A methionine at the very tip of the target chain was the most distinctive residue of this site, with the binder gripping both its side chain and its backbone. The target was the transcription factor FapR from Exiguobacterium sp., and the binder was a 122-residue nanobody. None of these binders was made or assayed; every structure and outcome was computed.

Target sequence: MRVPKKERQRLLQETIEHNPFIKDEELSKQFSVSIQTIRLDRMELKIPEVRERIKHVASEHLDEVKSLSMSEVIGDMIDLKLDDSAISVLDIEKEHVFSRNEIARGHVLFAQANSLAVALINDELALTTKADIRFSRQVHLGERVVAKARVMKLRGDGRTDVTVESYVGEECVFDGDFTIYRRGEEEQA

Starting nanobody: QWQLVESGGGLVQAGGSLRLSCTASGFLSRFGIAGWYRQTAGNEREWVAFITGLGPTAYADSVKGRFTISRDNAKNTVYLQMNSLKPEDTAVYYCAATFILNPDSGEVVDYWGQGTPVTVSS

The two are predicted to dock like this:
Amino acid sequence: MRVPKKERQRLLQETIEHNPFIKDEELSKQFSVSIQTIRLDRMELKIPEVRERIKHVASEHLDEVKSLSMSEVIGDMIDLKLDDSAISVLDIEKEHVFSRNEIARGHVLFAQANSLAVALINDELALTTKADIRFSRQVHLGERVVAKARVMKLRGDGRTDVTVESYVGEECVFDGDFTIYRRGEEEQA
Amino acid sequence: QWQLVESGGGLVQAGGSLRLSCTASGFLSRFGIAGWYRQTAGNEREWVAFITGLGPTAYADSVKGRFTISRDNAKNTVYLQMNSLKPEDTAVYYCAATFILNPDSGEVVDYWGQGTPVTVSS
Repeated sequence: MRVPKKERQRLLQETIEHNPFIKDEELSKQFSVSIQTIRLDRMELKIPEVRERIKHVASEHLDEVKSLSMSEVIGDMIDLKLDDSAISVLDIEKEHVFSRNEIARGHVLFAQANSLAVALINDELALTTKADIRFSRQVHLGERVVAKARVMKLRGDGRTDVTVESYVGEECVFDGDFTIYRRGEEEQA
Repeated sequence: QWQLVESGGGLVQAGGSLRLSCTASGFLSRFGIAGWYRQTAGNEREWVAFITGLGPTAYADSVKGRFTISRDNAKNTVYLQMNSLKPEDTAVYYCAATFILNPDSGEVVDYWGQGTPVTVSS
């Protein structure tokens, strides 16, 4: 069925506002128009690509990262509450996989998780001293990995225990327990 | 074969209300967009309202504020609540739903109900 273009575009904008991470392929299904129509609508509405929308949402809802620069986070950080919890998203692309079988390299999943755990620390010096990790499922080209980090314990000796669980959809594909050394403000020169 | 069946039409006095229902024979959640059209004798069908798979709704100016579209995917049903009805709302009301077959090409399949007559008397 045909619907007025202006109404489609108005609703497209509203849908993206409520779900900033939605991809053009899903919008195509929800609005029953081609992906190209969705892209043209976004261009007319000046709505950026999903990756840029993720960065914009993150800037509105994040504490300030202290332990590293945002460019050093592997993936896109979408939630950060220092010393509490954080979330990042990584879309698996060709540089992340073995060329032969298009399976994501294990160090990519580890790097996403570890950089998120370090970014979670409310201190300018944060170093991973131990990690106990498990890969539970192969991850393939085109899958989106959501890493969720949470502080489990602030130790009295300057260390922080962080758990990271990484998901594709509802399936946990990676988990790790990280011990992060932090050099508190009391450690002055 | 997919079918849409409308119900709830009839005769009502101006200022009254009716609720139209449109039940799909298959899973409505497979359709991205569903909506209502209406047709008066001798005229082309006109758009009334639509609802996306994620819930946002849009309305023609002539019905905005008086009509509400909703969908219940568990019951495979789309509703049109029509309040403050006017004689000009008299028409045959058609439910429609669209499934996209190919997101790259834009190929779609449209499904239409048989129509349900609504008469608003003055």

Residues are numbered sequentially along each chain, not by an antibody scheme. In the starting model, the binder's Ile33, Tyr37, Ala96 and Trp112 surrounded target Met1, while its Thr98 and Asp110 hydrogen-bonded to the methionine's backbone. CDR2 lay against the target's helices, and CDR3 reached the stretch from target Lys29 to Ile35. Each mutant was built on the current lead, the best design so far, and compared with it.

## Ile33 to Ser

The short version for Ile33 to Ser: likely worse binding. This CDR1 isoleucine had rested against target Met1, Val3 and Ser32, and the mutant could not be placed reliably. A small polar serine probably left that largely greasy patch uncovered. Ile33 stayed.

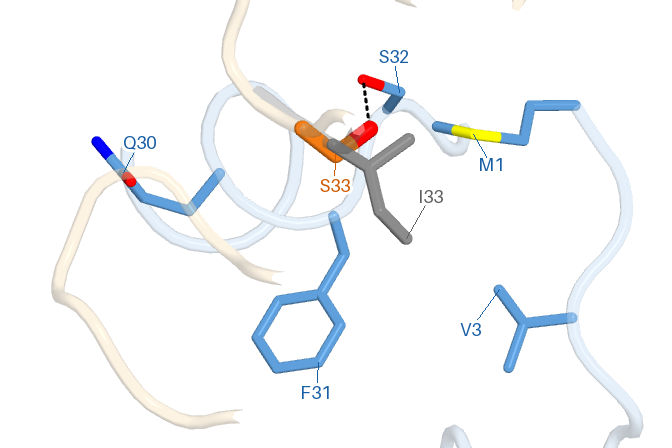
Ile33 to Ser, with the old side chain in gray, the new one in orange, and target Met1, Val3, Gln30, Phe31 and Ser32 in blue. In every panel, a dashed line is a polar contact in that particular model; a bond that most other predictions lack is treated as absent in the text.

## Phe99 to Arg

Checked in silico, Phe99 to Arg looked like an upgrade. Both side chains at this CDR3 position only grazed target Ser32, so the contacts did not explain the gain. The mutant became the current lead.

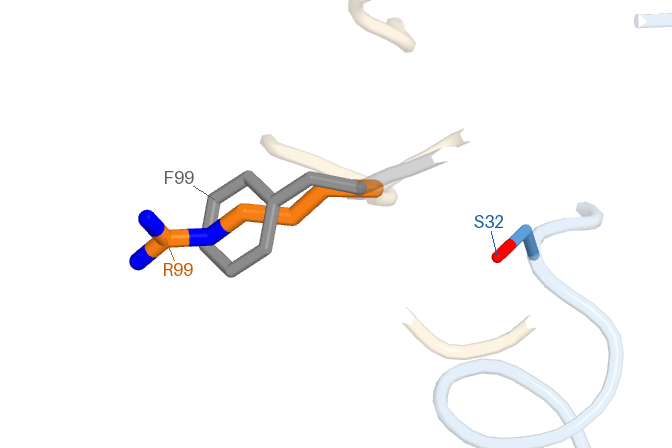
Phe99 to Arg, shown with target Ser32.

## Ala34 to Val

Once Ala34 was changed to Val, the predicted interaction was about as strong as before. Either residue at this CDR1 position just brushed target Met1. Binder Ile33 lost its packing against target Ser32, and binder Trp112 against target Met1, at no evident cost. The substitution was not kept.

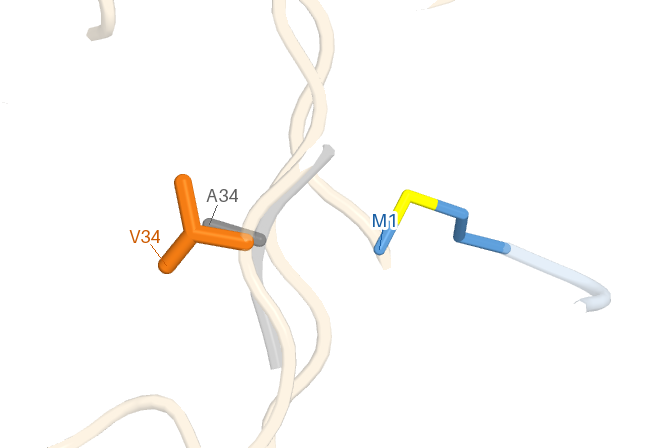
Ala34 to Val, shown with target Met1.

## Asp110 to Glu

For Asp110 to Glu, predicted binding was lower. The longer CDR3 acid kept the hydrogen bond to the backbone of target Met1 and added packing there. However, binder Thr98 lost its own bond to that backbone, and binder Ile33 left target Phe31. The extra methylene may have unsettled its neighbours in this design, and Asp110 remained.

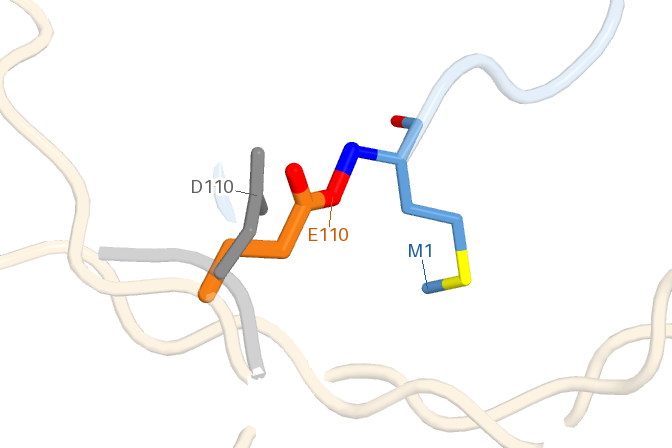
Asp110 to Glu, shown with target Met1.

## Ile33 to Leu

Computationally, the binder carrying Ile33 to Leu bound less well than the current lead. Isoleucine had touched target Met1, Phe31 and Ser32, with a backbone hydrogen bond to Ser32; leucine met only Met1 and Val3. Binder Tyr37 and Phe50 also lost contacts, while CDR1 picked up others outside the site, including a salt bridge from its Arg30 to target Glu102. Since the two side chains are isomers, shape seemed to matter as well as greasiness. Leucine was dropped.

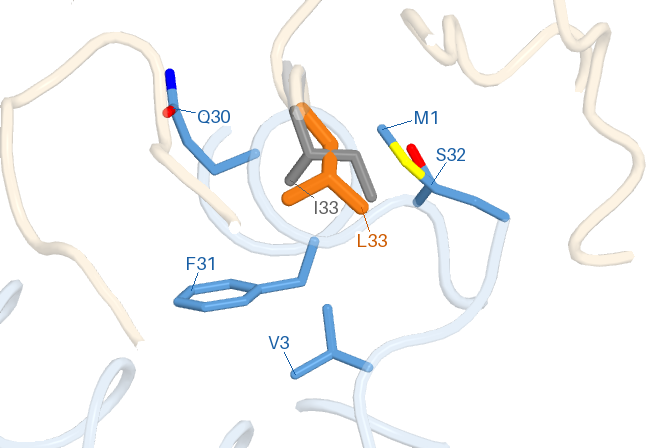
Ile33 to Leu with target Met1, Val3, Phe31 and Ser32, the old binder laid onto the new pose.

## Pro56 to Leu, Thr98 to Lys and Asp110 to Glu

Together, Pro56 to Leu, Thr98 to Lys and Asp110 to Glu weakened predicted affinity. In CDR2, position 56 traded target Leu11 for Glu14. In CDR3, Lys98 hydrogen-bonded to target Ser32 but lacked threonine's bond to target Met1, which Glu110 still held. The whole binder shifted, bringing its Phe27 onto target Glu165, Tyr167 and Cys172. Glu110 had already been unfavorable alone, but the share of the other two was unclear, and none was kept.

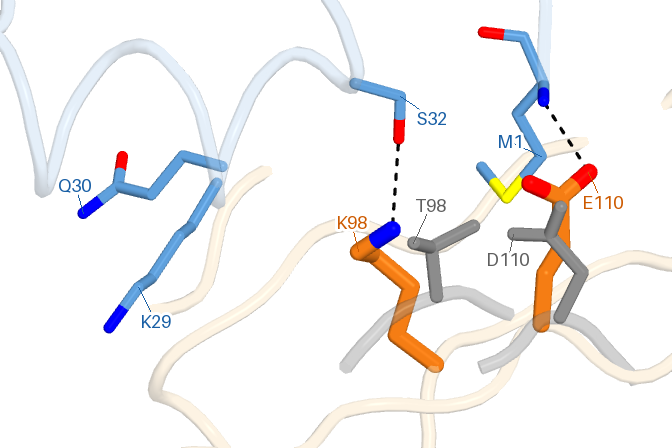
Thr98 to Lys and Asp110 to Glu with target Met1, Lys29, Gln30 and Ser32, the old binder laid onto the new pose.

## Asp110 to Phe

The short version for Asp110 to Phe: likely much worse binding. No dependable pose emerged. A phenyl ring cannot replace the carboxylate's hydrogen bond to the backbone of target Met1, and its bulk may have added to the trouble. The lead was unchanged.

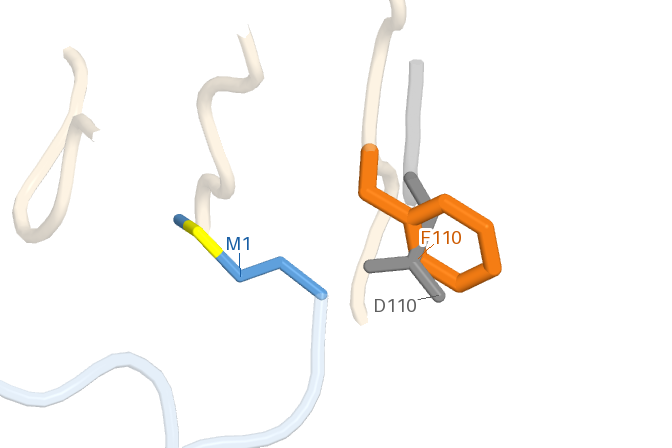
Asp110 to Phe, shown with target Met1.

## Asp110 to Ile

Checked in silico, Asp110 to Ile looked like a severe downgrade. Again the model found no convincing placement, and aspartate stayed. With two differently shaped hydrophobic residues faring far worse than glutamate, the likeliest reading was that the backbone of target Met1 needed a polar, probably acidic, partner.

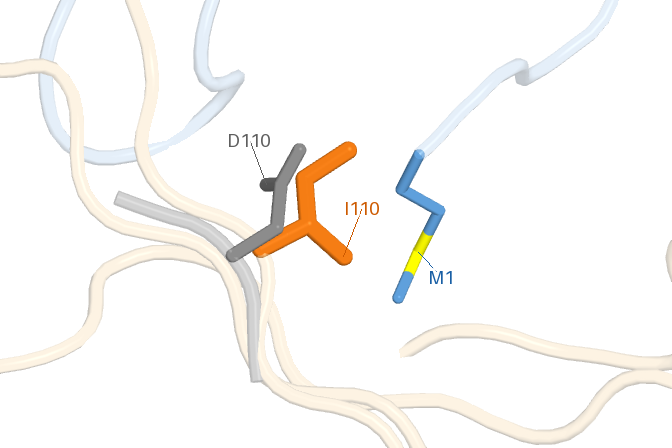
Asp110 to Ile with target Met1, the old binder laid onto the new pose.

## Val108 to Thr

Once Val108 was changed to Thr, the modelled interaction was undermined. This CDR3 valine had only skimmed target Ser32, and threonine skimmed target Lys29 instead. Yet the pose moved: binder Ile33, Phe50 and Thr52 lost packing against target Ser32, Glu7 and Phe31, respectively, and binder Phe27 again settled near target Tyr167. The slight local contacts did not explain that rearrangement. Valine was retained.

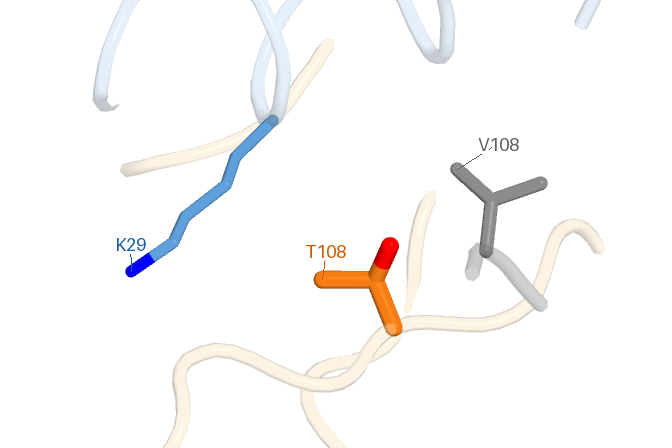
Val108 to Thr with target Lys29, the old binder laid onto the new pose.

## Leu54 to Ser

For Leu54 to Ser, computed binding was lower. This CDR2 leucine had leaned on target Gln30 and bonded to it through the backbone. Serine hydrogen-bonded to target Thr15 and Gln30 but gave up the packing, while binder Phe50 slid from target Glu7 and Leu11 toward Met1, Arg2 and Pro4. The new bonds apparently did not repay those losses, so the lead kept leucine.

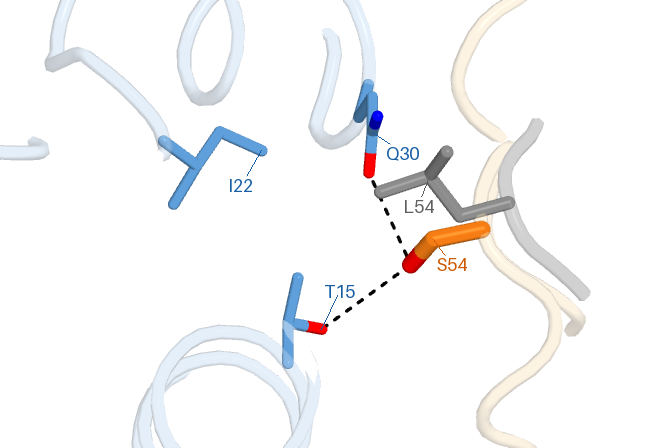
Leu54 to Ser, shown with target Thr15, Ile22 and Gln30.

## Arg30 to Asp, Ala34 to Val and Pro56 to Leu

Computationally, the binder carrying Arg30 to Asp, Ala34 to Val and Pro56 to Leu bound better than the current lead. In CDR1, position 30 had no consistent target contact before or after, and position 34 remained at the fringe of target Met1. Leu56 kept proline's contact with target Leu11 and extended to Thr15, one helical turn along. Wider coverage of the helix was a plausible contributor, as was the change in charge, but no single substitution could be credited. All three were carried forward.

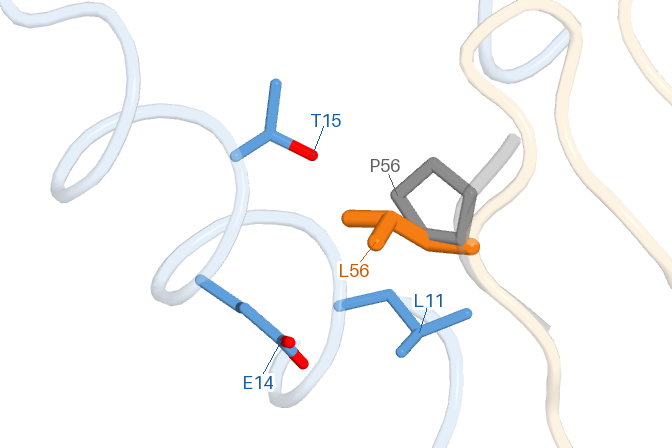
Pro56 to Leu, shown with target Leu11, Glu14 and Thr15.

## Phe50 to Lys, Ala96 to Met and Thr98 to Val

Combining Phe50 to Lys, Ala96 to Met and Thr98 to Val sharply weakened predicted affinity. The mutant had no trustworthy pose and was set aside. Binder Phe50 had covered target Val3, Glu7 and Leu11, while binder Ala96 had touched target Met1 and binder Thr98 target Ser32. Burying a charge, crowding the methionine or removing a hydroxyl could each have hurt, and their effects could not be separated.

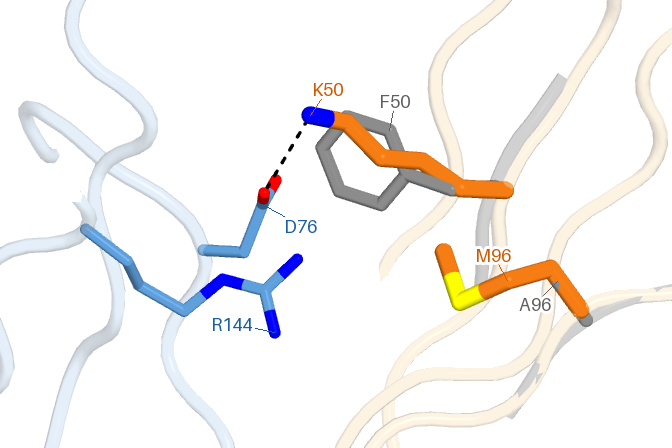
Phe50 to Lys and Ala96 to Met with target Asp76 and Arg144, the old binder laid onto the new pose.

## Asp110 to Glu in a different background

The short version for Asp110 to Glu on this lead: likely no change. Glutamate again bonded to and lay against target Met1. Binder Ile33 lost a backbone hydrogen bond to target Ser32, and binder Leu56 left target Thr15. The same substitution had been unfavorable earlier, so its cost seemed to depend on the surrounding sequence. Aspartate stayed.

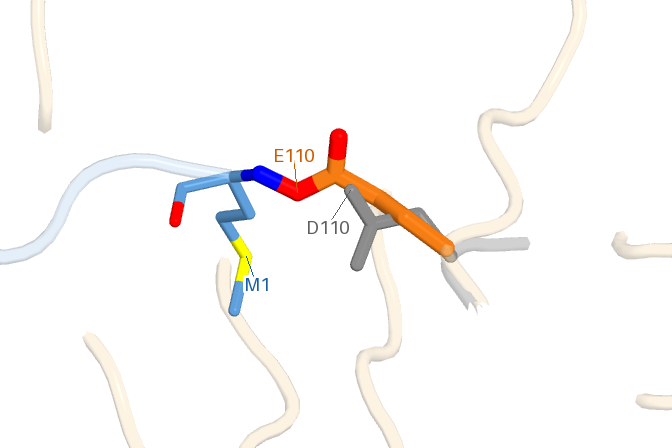
Asp110 to Glu, shown with target Met1.

## Ile100 to Val

Checked in silico, Ile100 to Val looked like a wash. The shorter CDR3 side chain still met target Ser32 and Val33 but no longer reached Lys29. New backbone hydrogen bonds, from binder Gly32 and Ile33 to target Lys29 and Gln30, may have offset the packing lost here and elsewhere. The lead kept isoleucine.

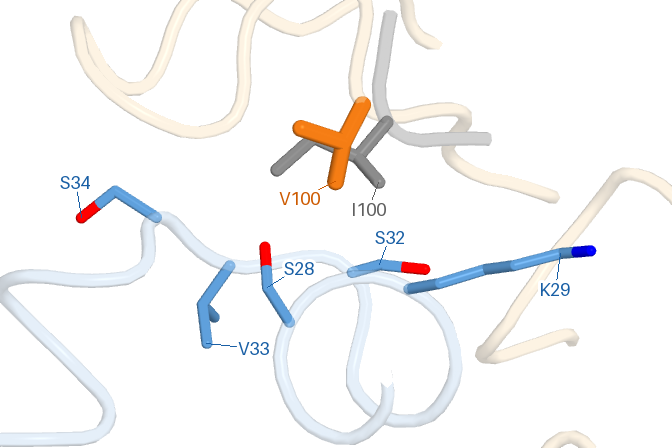
Ile100 to Val, shown with target Ser28, Lys29, Ser32, Val33 and Ser34.

## Leu54 to Asn

Once Leu54 was changed to Asn, the predicted interaction was strengthened. Asparagine hydrogen-bonded to target Thr15 and Gln30, as serine had, but also preserved leucine's packing against Gln30. Binder Gly53 now bonded to the backbone of target Gln30, and binder Gly32 gained a bond to target Ser32, although binder Leu56 left target Thr15. The position seemed to reward a polar group on a side chain large enough to pack, with the caveat that serine had been tried on an earlier lead. Asn54 was carried forward.

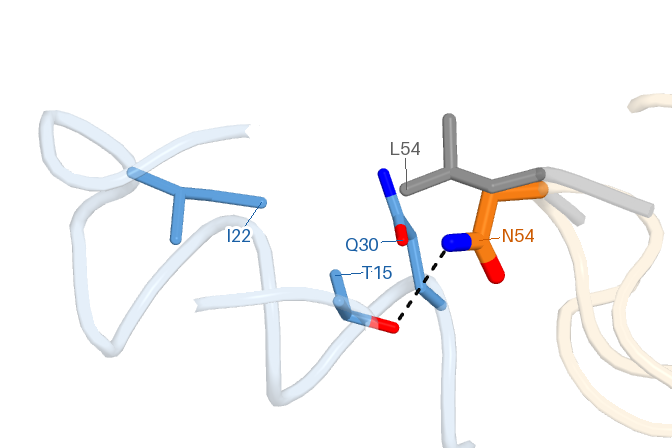
Leu54 to Asn, shown with target Thr15, Ile22 and Gln30.

## Pro103 to Met

For Pro103 to Met, expected binding held steady. Methionine kept this CDR3 position's packing and backbone hydrogen bond with target Ile35, and spread onto target Glu25, Ser28 and Lys29, while binder Ile100 lost touch with that lysine. A flexible hydrophobic chain probably gained little from lying over polar residues. Proline remained.

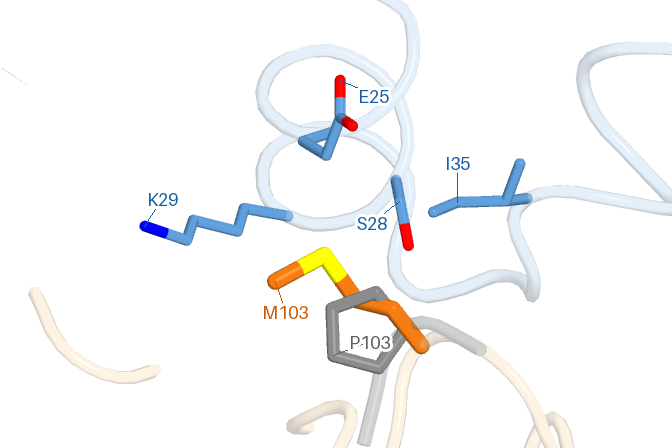
Pro103 to Met, shown with target Glu25, Ser28, Lys29 and Ile35.

## Thr98 to Lys

Computationally, the binder carrying Thr98 to Lys bound slightly better than the current lead. Lysine preserved the hydrogen bond to the backbone of target Met1 and the contacts with target Ser32. It also lay against Met1, and binder Phe50 gained target Pro4. The packing offered by lysine's long hydrocarbon stem may have supplied the small benefit, which had not been apparent in the earlier triple mutant containing it. Lys98 joined the lead.

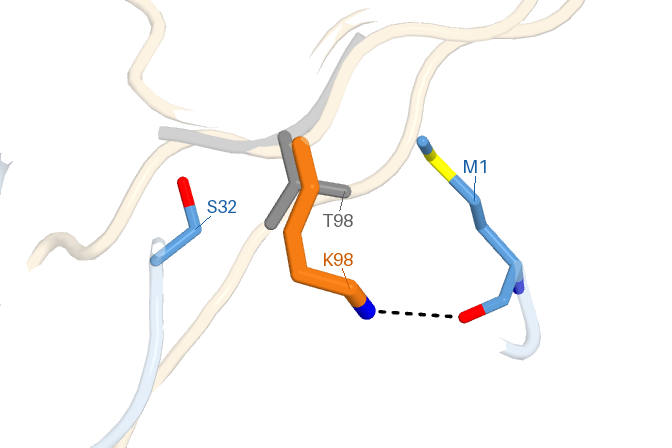
Thr98 to Lys, shown with target Met1 and Ser32.

## Val34 to Ile, Phe50 to Asp and Leu56 to Tyr

Together, Val34 to Ile, Phe50 to Asp and Leu56 to Tyr greatly weakened predicted affinity. The model could not settle on a pose, and none was kept. Binder Val34 had hardly met the target, but Phe50 had spanned target Val3, Pro4, Glu7 and Leu11, and binder Leu56 had covered target Leu11 and Glu14. Placing an acid on a greasy patch beside target Glu7 was a natural suspect, though that substitution was never isolated.

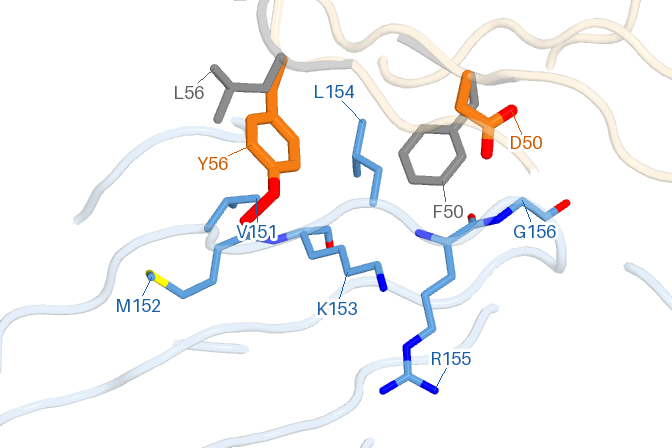
Leu56 to Tyr and Phe50 to Asp with target Val151 through Gly156, the old binder laid onto the new pose.

## The resulting design and its lessons

The best design carried Arg30 to Asp, Ala34 to Val, Leu54 to Asn, Pro56 to Leu, Thr98 to Lys and Phe99 to Arg. It was predicted to bind far better than the starting nanobody, with moderate confidence in the modelled interface.

Final nanobody: QWQLVESGGGLVQAGGSLRLSCTASGFLSDFGIVGWYRQTAGNEREWVAFITGNGLTAYADSVKGRFTISRDNAKNTVYLQMNSLKPEDTAVYYCAAKRILNPDSGEVVDYWGQGTPVTVSS

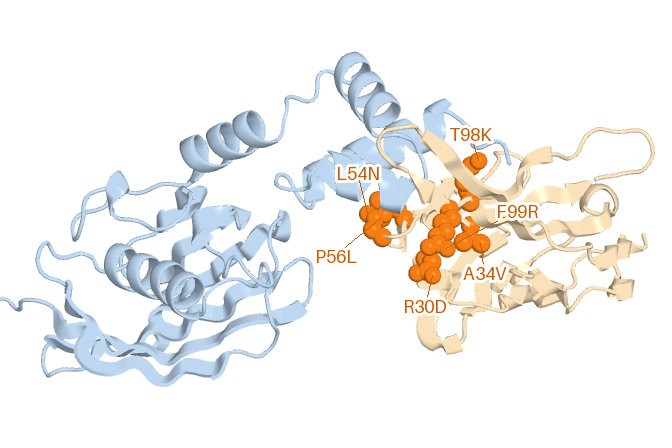
The whole final complex, with the target in pale blue, the binder in pale orange and the side chains that differ from the start as orange spheres.

The predictions favored a binder that enclosed target Met1, with Ile33, Tyr37, Ala96 and Trp112 around it and hydrogen bonds to its backbone from positions 98 and 110. They preferred isoleucine at binder position 33, an acid at 110, most dependably aspartate, and narrowly lysine over threonine at 98.

From target Val3 to Glu14, the favored designs offered hydrophobic cover from binder Trp47, Phe50 and Leu56. Between target Thr15 and Gln30, the predictions preferred a residue that could both bond and pack, as binder Asn54 did. Binder positions 100 and 103 tolerated the hydrophobic alternatives tried, and Arg99 was favored for reasons the contacts did not reveal.

The predictions argued against hydrophobic residues at binder position 110, serine or leucine at 33, serine at 54 and threonine at 108. They also disfavored a charge in place of binder Phe50, although that evidence came only from combined substitutions.